# Mutating a nanobody against an oxidoreductase domain

The target was a Gfo/Idh/MocA-like oxidoreductase N-terminal domain-containing protein from a Sphingobacteriales bacterium, and the starting binder was a 126-residue nanobody. All structures and binding outcomes here are predictions from modeling, not measurements.

Target sequence: MSKVTSAGVIECGINNETTISDRIGNTQGLALKKVLVKNRASIAAAQQLYPMAELVDNTAAIIQDDTIELVLVADPQKEDKDLISQVMQSGKHVRII

Starting nanobody: EVQLQASGGGLVQAGGSLRLSCAASGRTSSIFSMAWFRQAPGKEREFVTAIIVRIDITSYTDSVKGRFTISRDNAKNTVYLEMNSLKPEDTAVYYCATSGRSIDLLGIPASDFDYWGQGTQVTVSS

Modelled complex:
Amino acid sequence: MSKVTSAGVIECGINNETTISDRIGNTQGLALKKVLVKNRASIAAAQQLYPMAELVDNTAAIIQDDTIELVLVADPQKEDKDLISQVMQSGKHVRII
Amino acid sequence: EVQLQASGGGLVQAGGSLRLSCAASGRTSSIFSMAWFRQAPGKEREFVTAIIVRIDITSYTDSVKGRFTISRDNAKNTVYLEMNSLKPEDTAVYYCATSGRSIDLLGIPASDFDYWGQGTQVTVSS
């Protein structure tokens, strides 16, 4: 296991998930570097879910980080389409989860 | 299991328009994304457009942006491809496909799609 993909997370909603695997599935081969939490009320839950990730407060902190190769967008709604489009335009890999 | 039926192809002159449709049946509740691919004679199958069905996010290959539009009818499990300003290089068999899992939205490979329709021929004459 010699290659690890650096990823950012844009958390658009958090349920009662208790592990990272429950939330985003298989994290093998991923380094979760940064997390943006859209709903400020969910910051504490997100910090517990993604303890290794730096909390950021804007999309630019993820999009402009050249070390981040993949962006995971968790539980987006239709009002999040502009945000997703912005990430897609950055040229990074994007997965909606 | 998902079955896909593509239709709407035909012969059209350059500058013309066509509307393709792809109807899904079977275990349609498992569909995460639907896409159109195309294959011209002697060429590899290539990505055209996709839609993420939960939130209607779309992706297009550069050569069709501004000319093609993917849309979806929730009630009928059907996606459409509106093709405008058609060019001879758009001539191909157009395939619809579905995936039941999250797909990478950059460089969308055909291997990410599990179920495929039989294709519909689009021929654009000059």

Numbering runs sequentially along each chain, without an antibody scheme. The nanobody gripped the target's C-terminal region. From CDR2, R54 and D56 formed salt bridges with target D75 and K78, while I55 rested on the target's P76–Q77 loop and I57 on the helix bearing K81 and I84. CDR3 lay along the target's last strand, held by S102, D104, L105 and L106, and F32 of CDR1 touched target I96.

A script chose mutations in the nanobody, and each trial was built on and compared with the best design so far, called the reference.

1. I55L+L105M+L106S. I55 had touched target P76 and Q77, and L106 target K92 and H93. L105 had nestled against target M88, V94 and I96, with a backbone hydrogen bond to V94. Together, the mutations were predicted to hurt binding. L55 and M105 kept their partners, while S106 lost K92 and gained a hydrogen bond to the V94 backbone. The smaller side chain at 106 may have cost useful packing, though it was not tested alone.

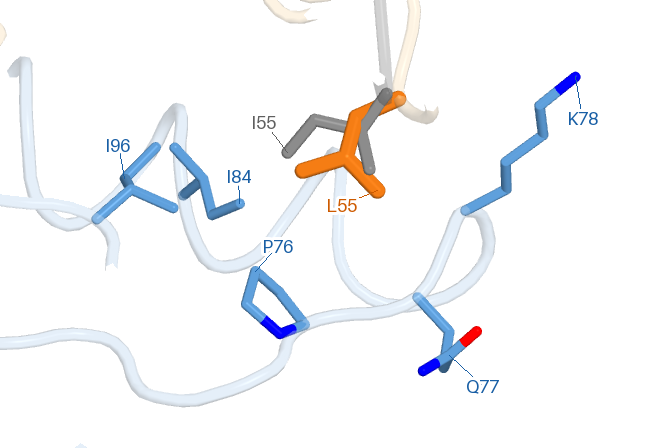
I55L near target P76, Q77 and I84, with the old side chain gray, the new one orange and target residues blue. Each close-up shows one of several predicted models, with close polar atoms joined by dashes; the discussion ignores those that don't recur across predictions.

2. I55N+L105A. This replaced the isoleucine on the target's P76–Q77 loop and the leucine against target M88, V94 and I96. The result was probably a weaker binder than the reference. N55 hydrogen-bonded to the P76 backbone, but A105 reached only V94, and the pose shifted, taking binder I57 off the target helix. Alanine was likely too short to fill the hydrophobic patch.

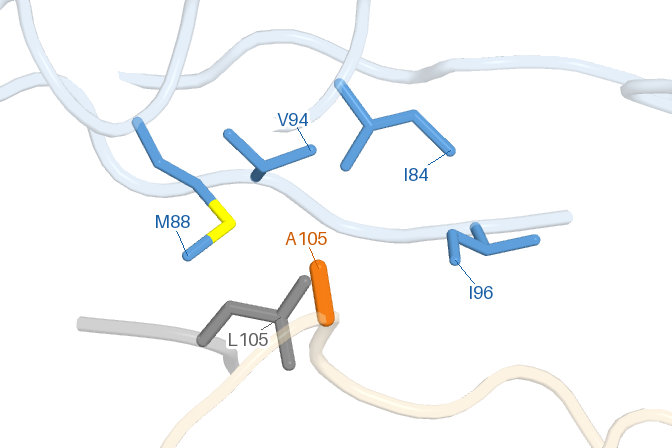
L105A beside target I84, M88, V94 and I96.

3. I57P+S102N+D104N. I57 had leaned on target K81 and I84, S102 had hydrogen-bonded to the target I96 backbone, and D104 to target H93. With these mutations, the modeled interaction weakened sharply. No reliable pose emerged, so the cause is uncertain, but both CDR2 packing and CDR3 hydrogen bonding could have been disturbed.

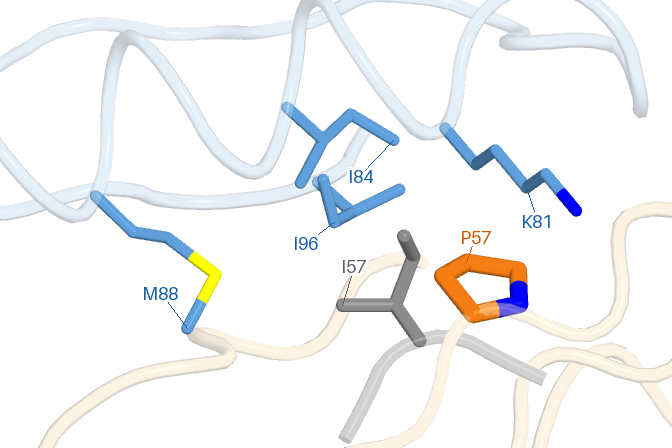
I57P with target K81, I84, M88 and I96.

4. F32L+R54M+L105Y. F32 and L105 had both touched target I96, and R54 had paired with target D75 while hydrogen-bonding to the backbone of P76 and I97. Modeling suggested a large loss of affinity, and the binder could not be placed with confidence. Methionine cannot make arginine's polar contacts, and tyrosine may have been too bulky for the leucine's site.

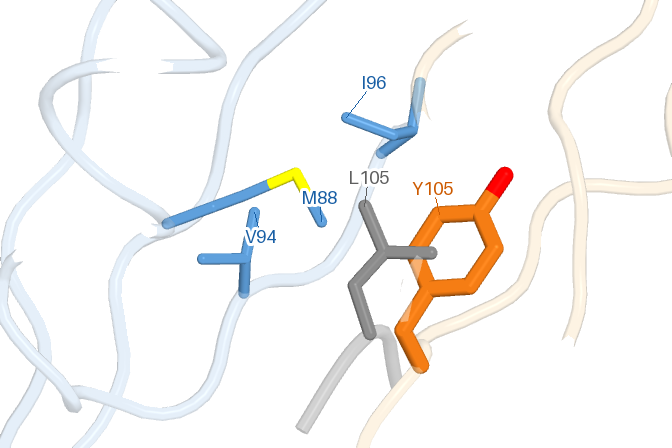
L105Y next to target M88, V94 and I96.

5. R54I+I55V. Both original residues had engaged the target loop from D75 to Q77. The pair was predicted to hurt binding, and the pose was uncertain. Losing arginine's charge and hydrogen bonds is a plausible cause, although the shorter valine may have contributed.

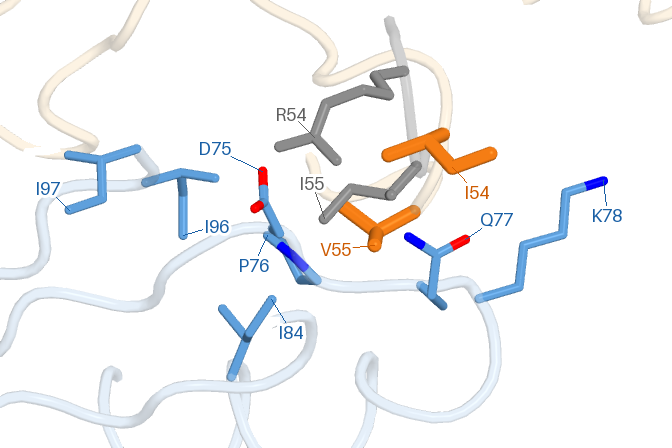
I55V and R54I near target D75, P76, Q77 and I97.

6. I52V+R54P. I52 had made no lasting contact, whereas R54 had bridged to target D75. This variant was expected to bind more weakly than the reference. V52 reached target I96, but P54 made no stable contact, and binder D56 lost its salt bridge to target K78. Proline probably removed a polar anchor and may also have reshaped CDR2.

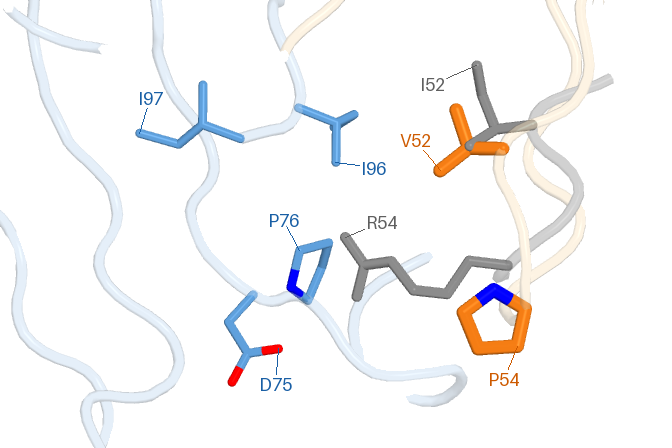
R54P and I52V with target D75, P76, I96 and I97.

7. D56G+G107D+I108V. D56 had formed a salt bridge with target K78 and a backbone hydrogen bond with K81, while G107 and I108 had no consistent partners. The modeled interaction strengthened, and this design became the reference. G56 only grazed K81, D107 settled against target H93, V108 stayed clear, and binder R54 lost its bond to target I97. The K78 salt bridge thus appeared dispensable. Glycine's flexibility or the new H93 contact may have helped, but their effects cannot be separated.

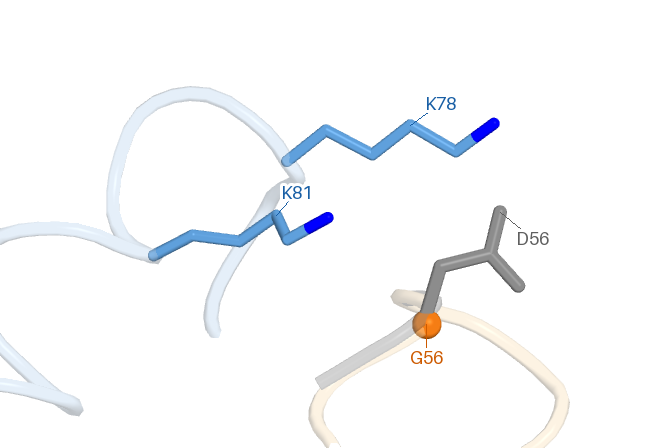
D56G beside target K78 and K81.

8. R54N+I55F+L105P. R54 had held target D75 and P76, I55 had touched P76 and Q77, and L105 had covered the hydrophobic patch while bonding to V94. Predicted affinity fell steeply. F55 extended to target K78 and I84, but N54 lost the arginine's contacts, and P105 lost both I96 and the V94 hydrogen bond. Proline has no backbone NH to donate, which likely made it a poor partner for the strand.

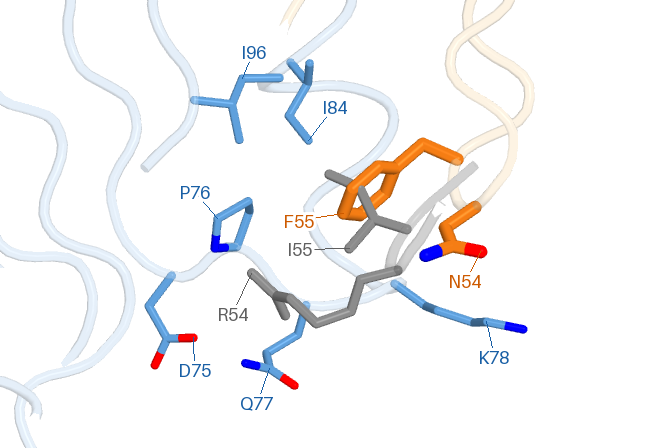
I55F and R54N among target D75, P76, Q77, K78 and I84.

9. S59G+S102P+L105F. S59 had only brushed target M88. S102 had hydrogen-bonded with target R95 and I96, and L105 with V94. The combination was predicted to hurt binding badly. G59 remained peripheral, P102 touched target I97 without the serine's bonds, and F105 kept only M88. CDR3 seems to have lost its hold along the strand.

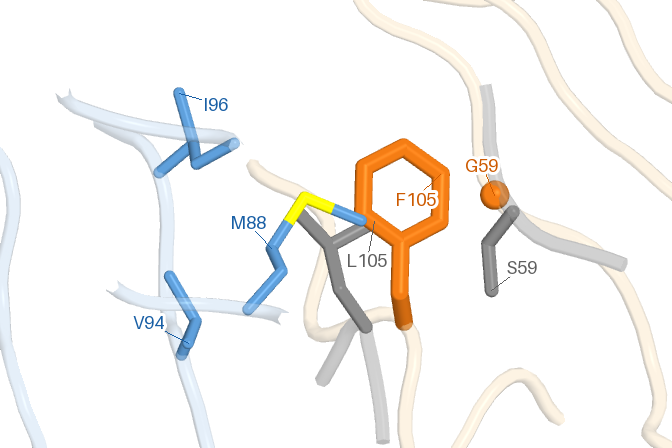
L105F and S59G near target M88, V94 and I96.

10. S102V+L106F. S102 had bonded with target R95 and I96, and L106 had lain across K92 and H93. This was probably a much weaker binder than the reference. V102 traded hydrogen bonds for packing on I96 and I97, F106 lost K92, and binder D104 left H93 for a salt bridge with R95. The new contacts apparently could not replace the old arrangement.

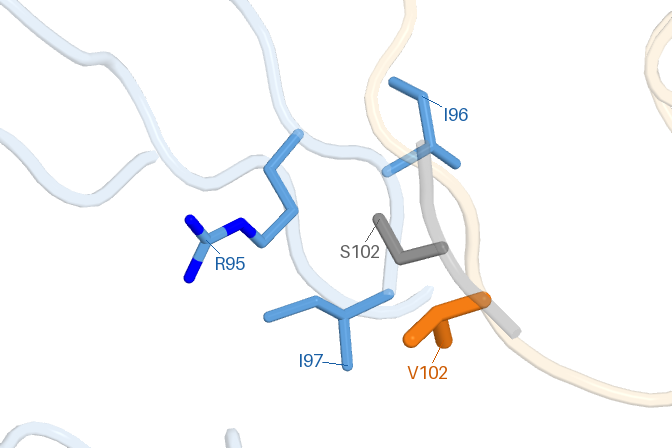
S102V beside target R95, I96 and I97.

11. S59H+L106F. S59 had sat at the fringe of target M88, and L106 against target K92 and H93. The computed interaction weakened greatly. H59 stayed marginal and F106 lost K92, while binder D104 again left H93 and S102 lost its bond to target I96. Since both L106F variants broke the D104–H93 contact, the aromatic ring may have crowded that part of the interface.

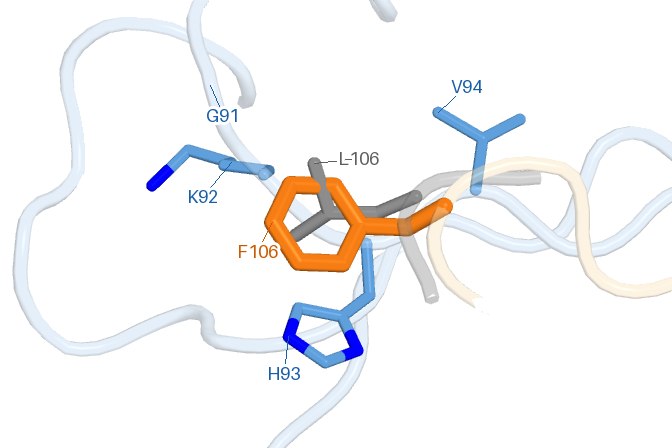
L106F with target G91, K92, H93 and V94.

12. T58D+D104P+L105Y. T58 had lightly touched target M88, D104 had bonded to target H93, and L105 had filled the neighboring hydrophobic patch. Modeling indicated a major loss of affinity, with no dependable pose. A proline followed by a bulky tyrosine could have distorted the stretch of CDR3 that met the strand.

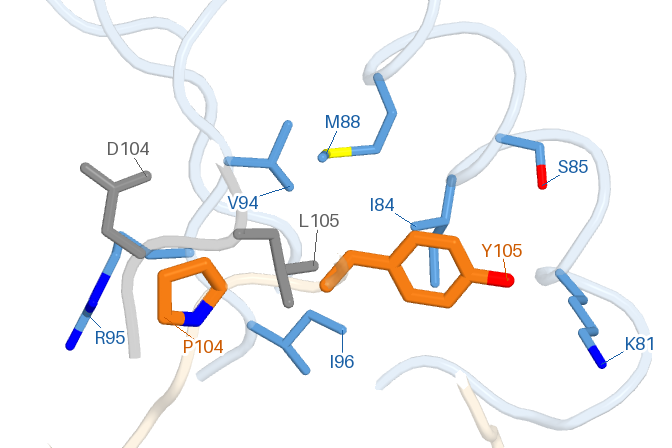
L105Y and D104P near target M88, V94, R95 and I96.

13. I57V+R101E. I57 had rested on target K81 and I84, and R101 had no regular partner. The pair was predicted to help binding and became the reference, with the trial 7 mutations retained. V57 kept I84 and exchanged K81 for I96, while E101 made no persistent contact. Valine may have fitted better between helix and strand, or the charge reversal may have suited a target face rich in lysine and arginine. Neither was tested alone.

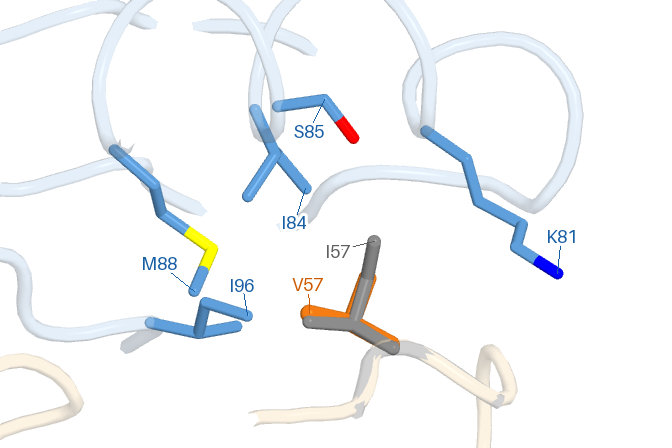
I57V among target K81, I84, M88 and I96.

14. G56A+S59K+D104N. G56 and S59 had skimmed target K81 and M88, respectively, and D104 had bonded to target H93. This binder was expected to be far weaker than the reference, and its placement was unresolved. Both D104N variants fared this way, hinting that the acid mattered, though each carried other mutations. The added lysine may also have been unwelcome near this basic surface.

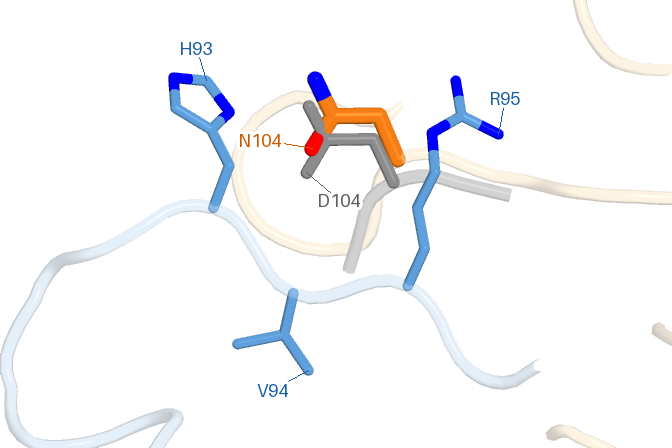
D104N with target H93, V94 and R95, the variant laid onto the earlier design's pose.

15. I55V+G56T+I103V. In the reference, I55 touched target P76, Q77 and I96, G56 grazed K81, and I103 brushed V94 and R95. The modeled interaction became much weaker. V55 exchanged I96 for I84, T56 stayed marginal, and V103 formed a backbone hydrogen bond with I96. Meanwhile binder V57 lost I96 and S102 lost its bonds to the strand, suggesting that CDR3 had slipped out of its favored alignment.

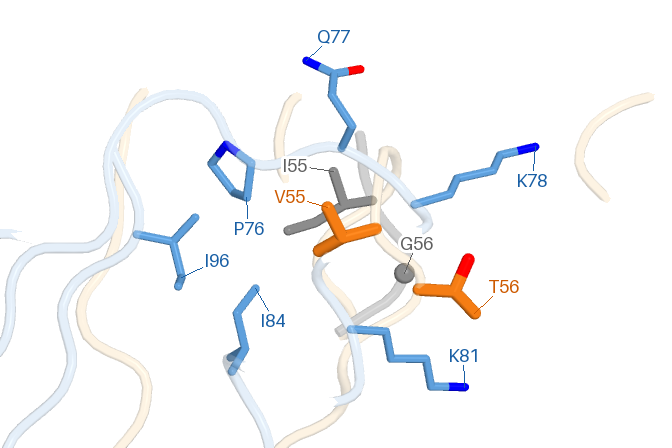
I55V and G56T near target P76, Q77, K81, I84 and I96.

16. G100S+S111E. Neither original residue had held a contact with the target. Modeling suggested that the binder retained about the same affinity, so the reference was unchanged. The new residues also lacked stable contacts, which probably explains the lack of effect.

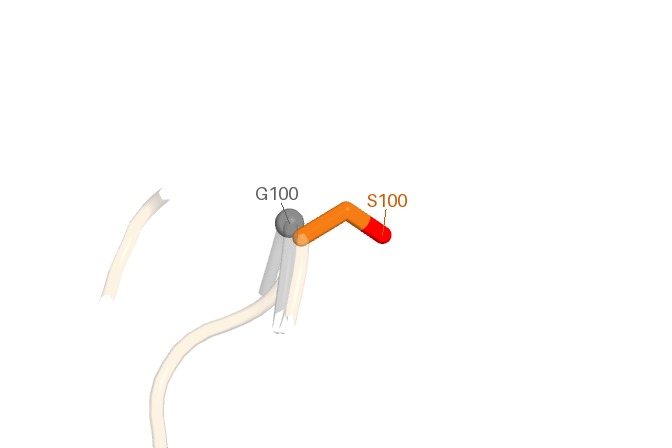
G100S, with no target residue close enough to be drawn.

The best design overall came from trial 13 and carried D56G+I57V+R101E+G107D+I108V. It had a confidently modeled interface and was predicted to bind far better than the start.

Final nanobody: EVQLQASGGGLVQAGGSLRLSCAASGRTSSIFSMAWFRQAPGKEREFVTAIIVRIGVTSYTDSVKGRFTISRDNAKNTVYLEMNSLKPEDTAVYYCATSGESIDLLDVPASDFDYWGQGTQVTVSS

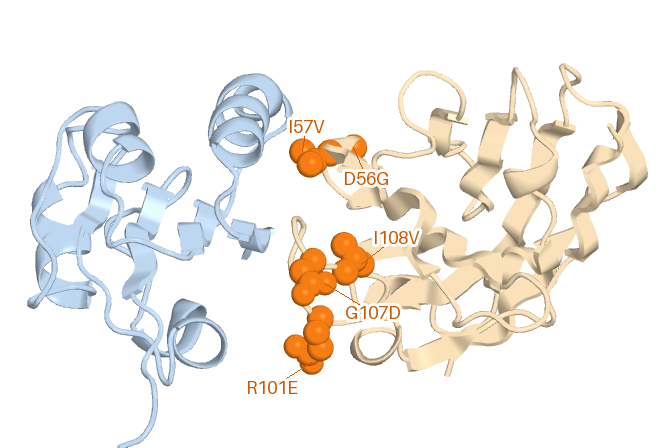
The final complex, with the target pale blue, the binder pale orange and side chains that differ from the start as orange spheres.

For this target, the predictions favored a CDR3 fitted closely to the H93–I96 strand. That meant a small hydrogen-bonding serine at binder position 102, aspartate at 104 facing target H93, leucine at 105 against target M88, V94 and I96, and leucine at 106 across K92 and H93. Around it, the binder's hydrophobic F32, I55 and V57 converged on target I96. The best design also had glycine at 56 and kept R54, which bonded to the target P76 backbone, although its salt bridge to D75 was no longer evident.

The predictions disfavored variants that replaced R54, put proline at the contact positions, placed aromatic rings at 105 or 106, or gave up the hydrogen bonds of S102 and D104. Because every trial combined mutations, these are patterns across variants, and no single substitution's effect was established.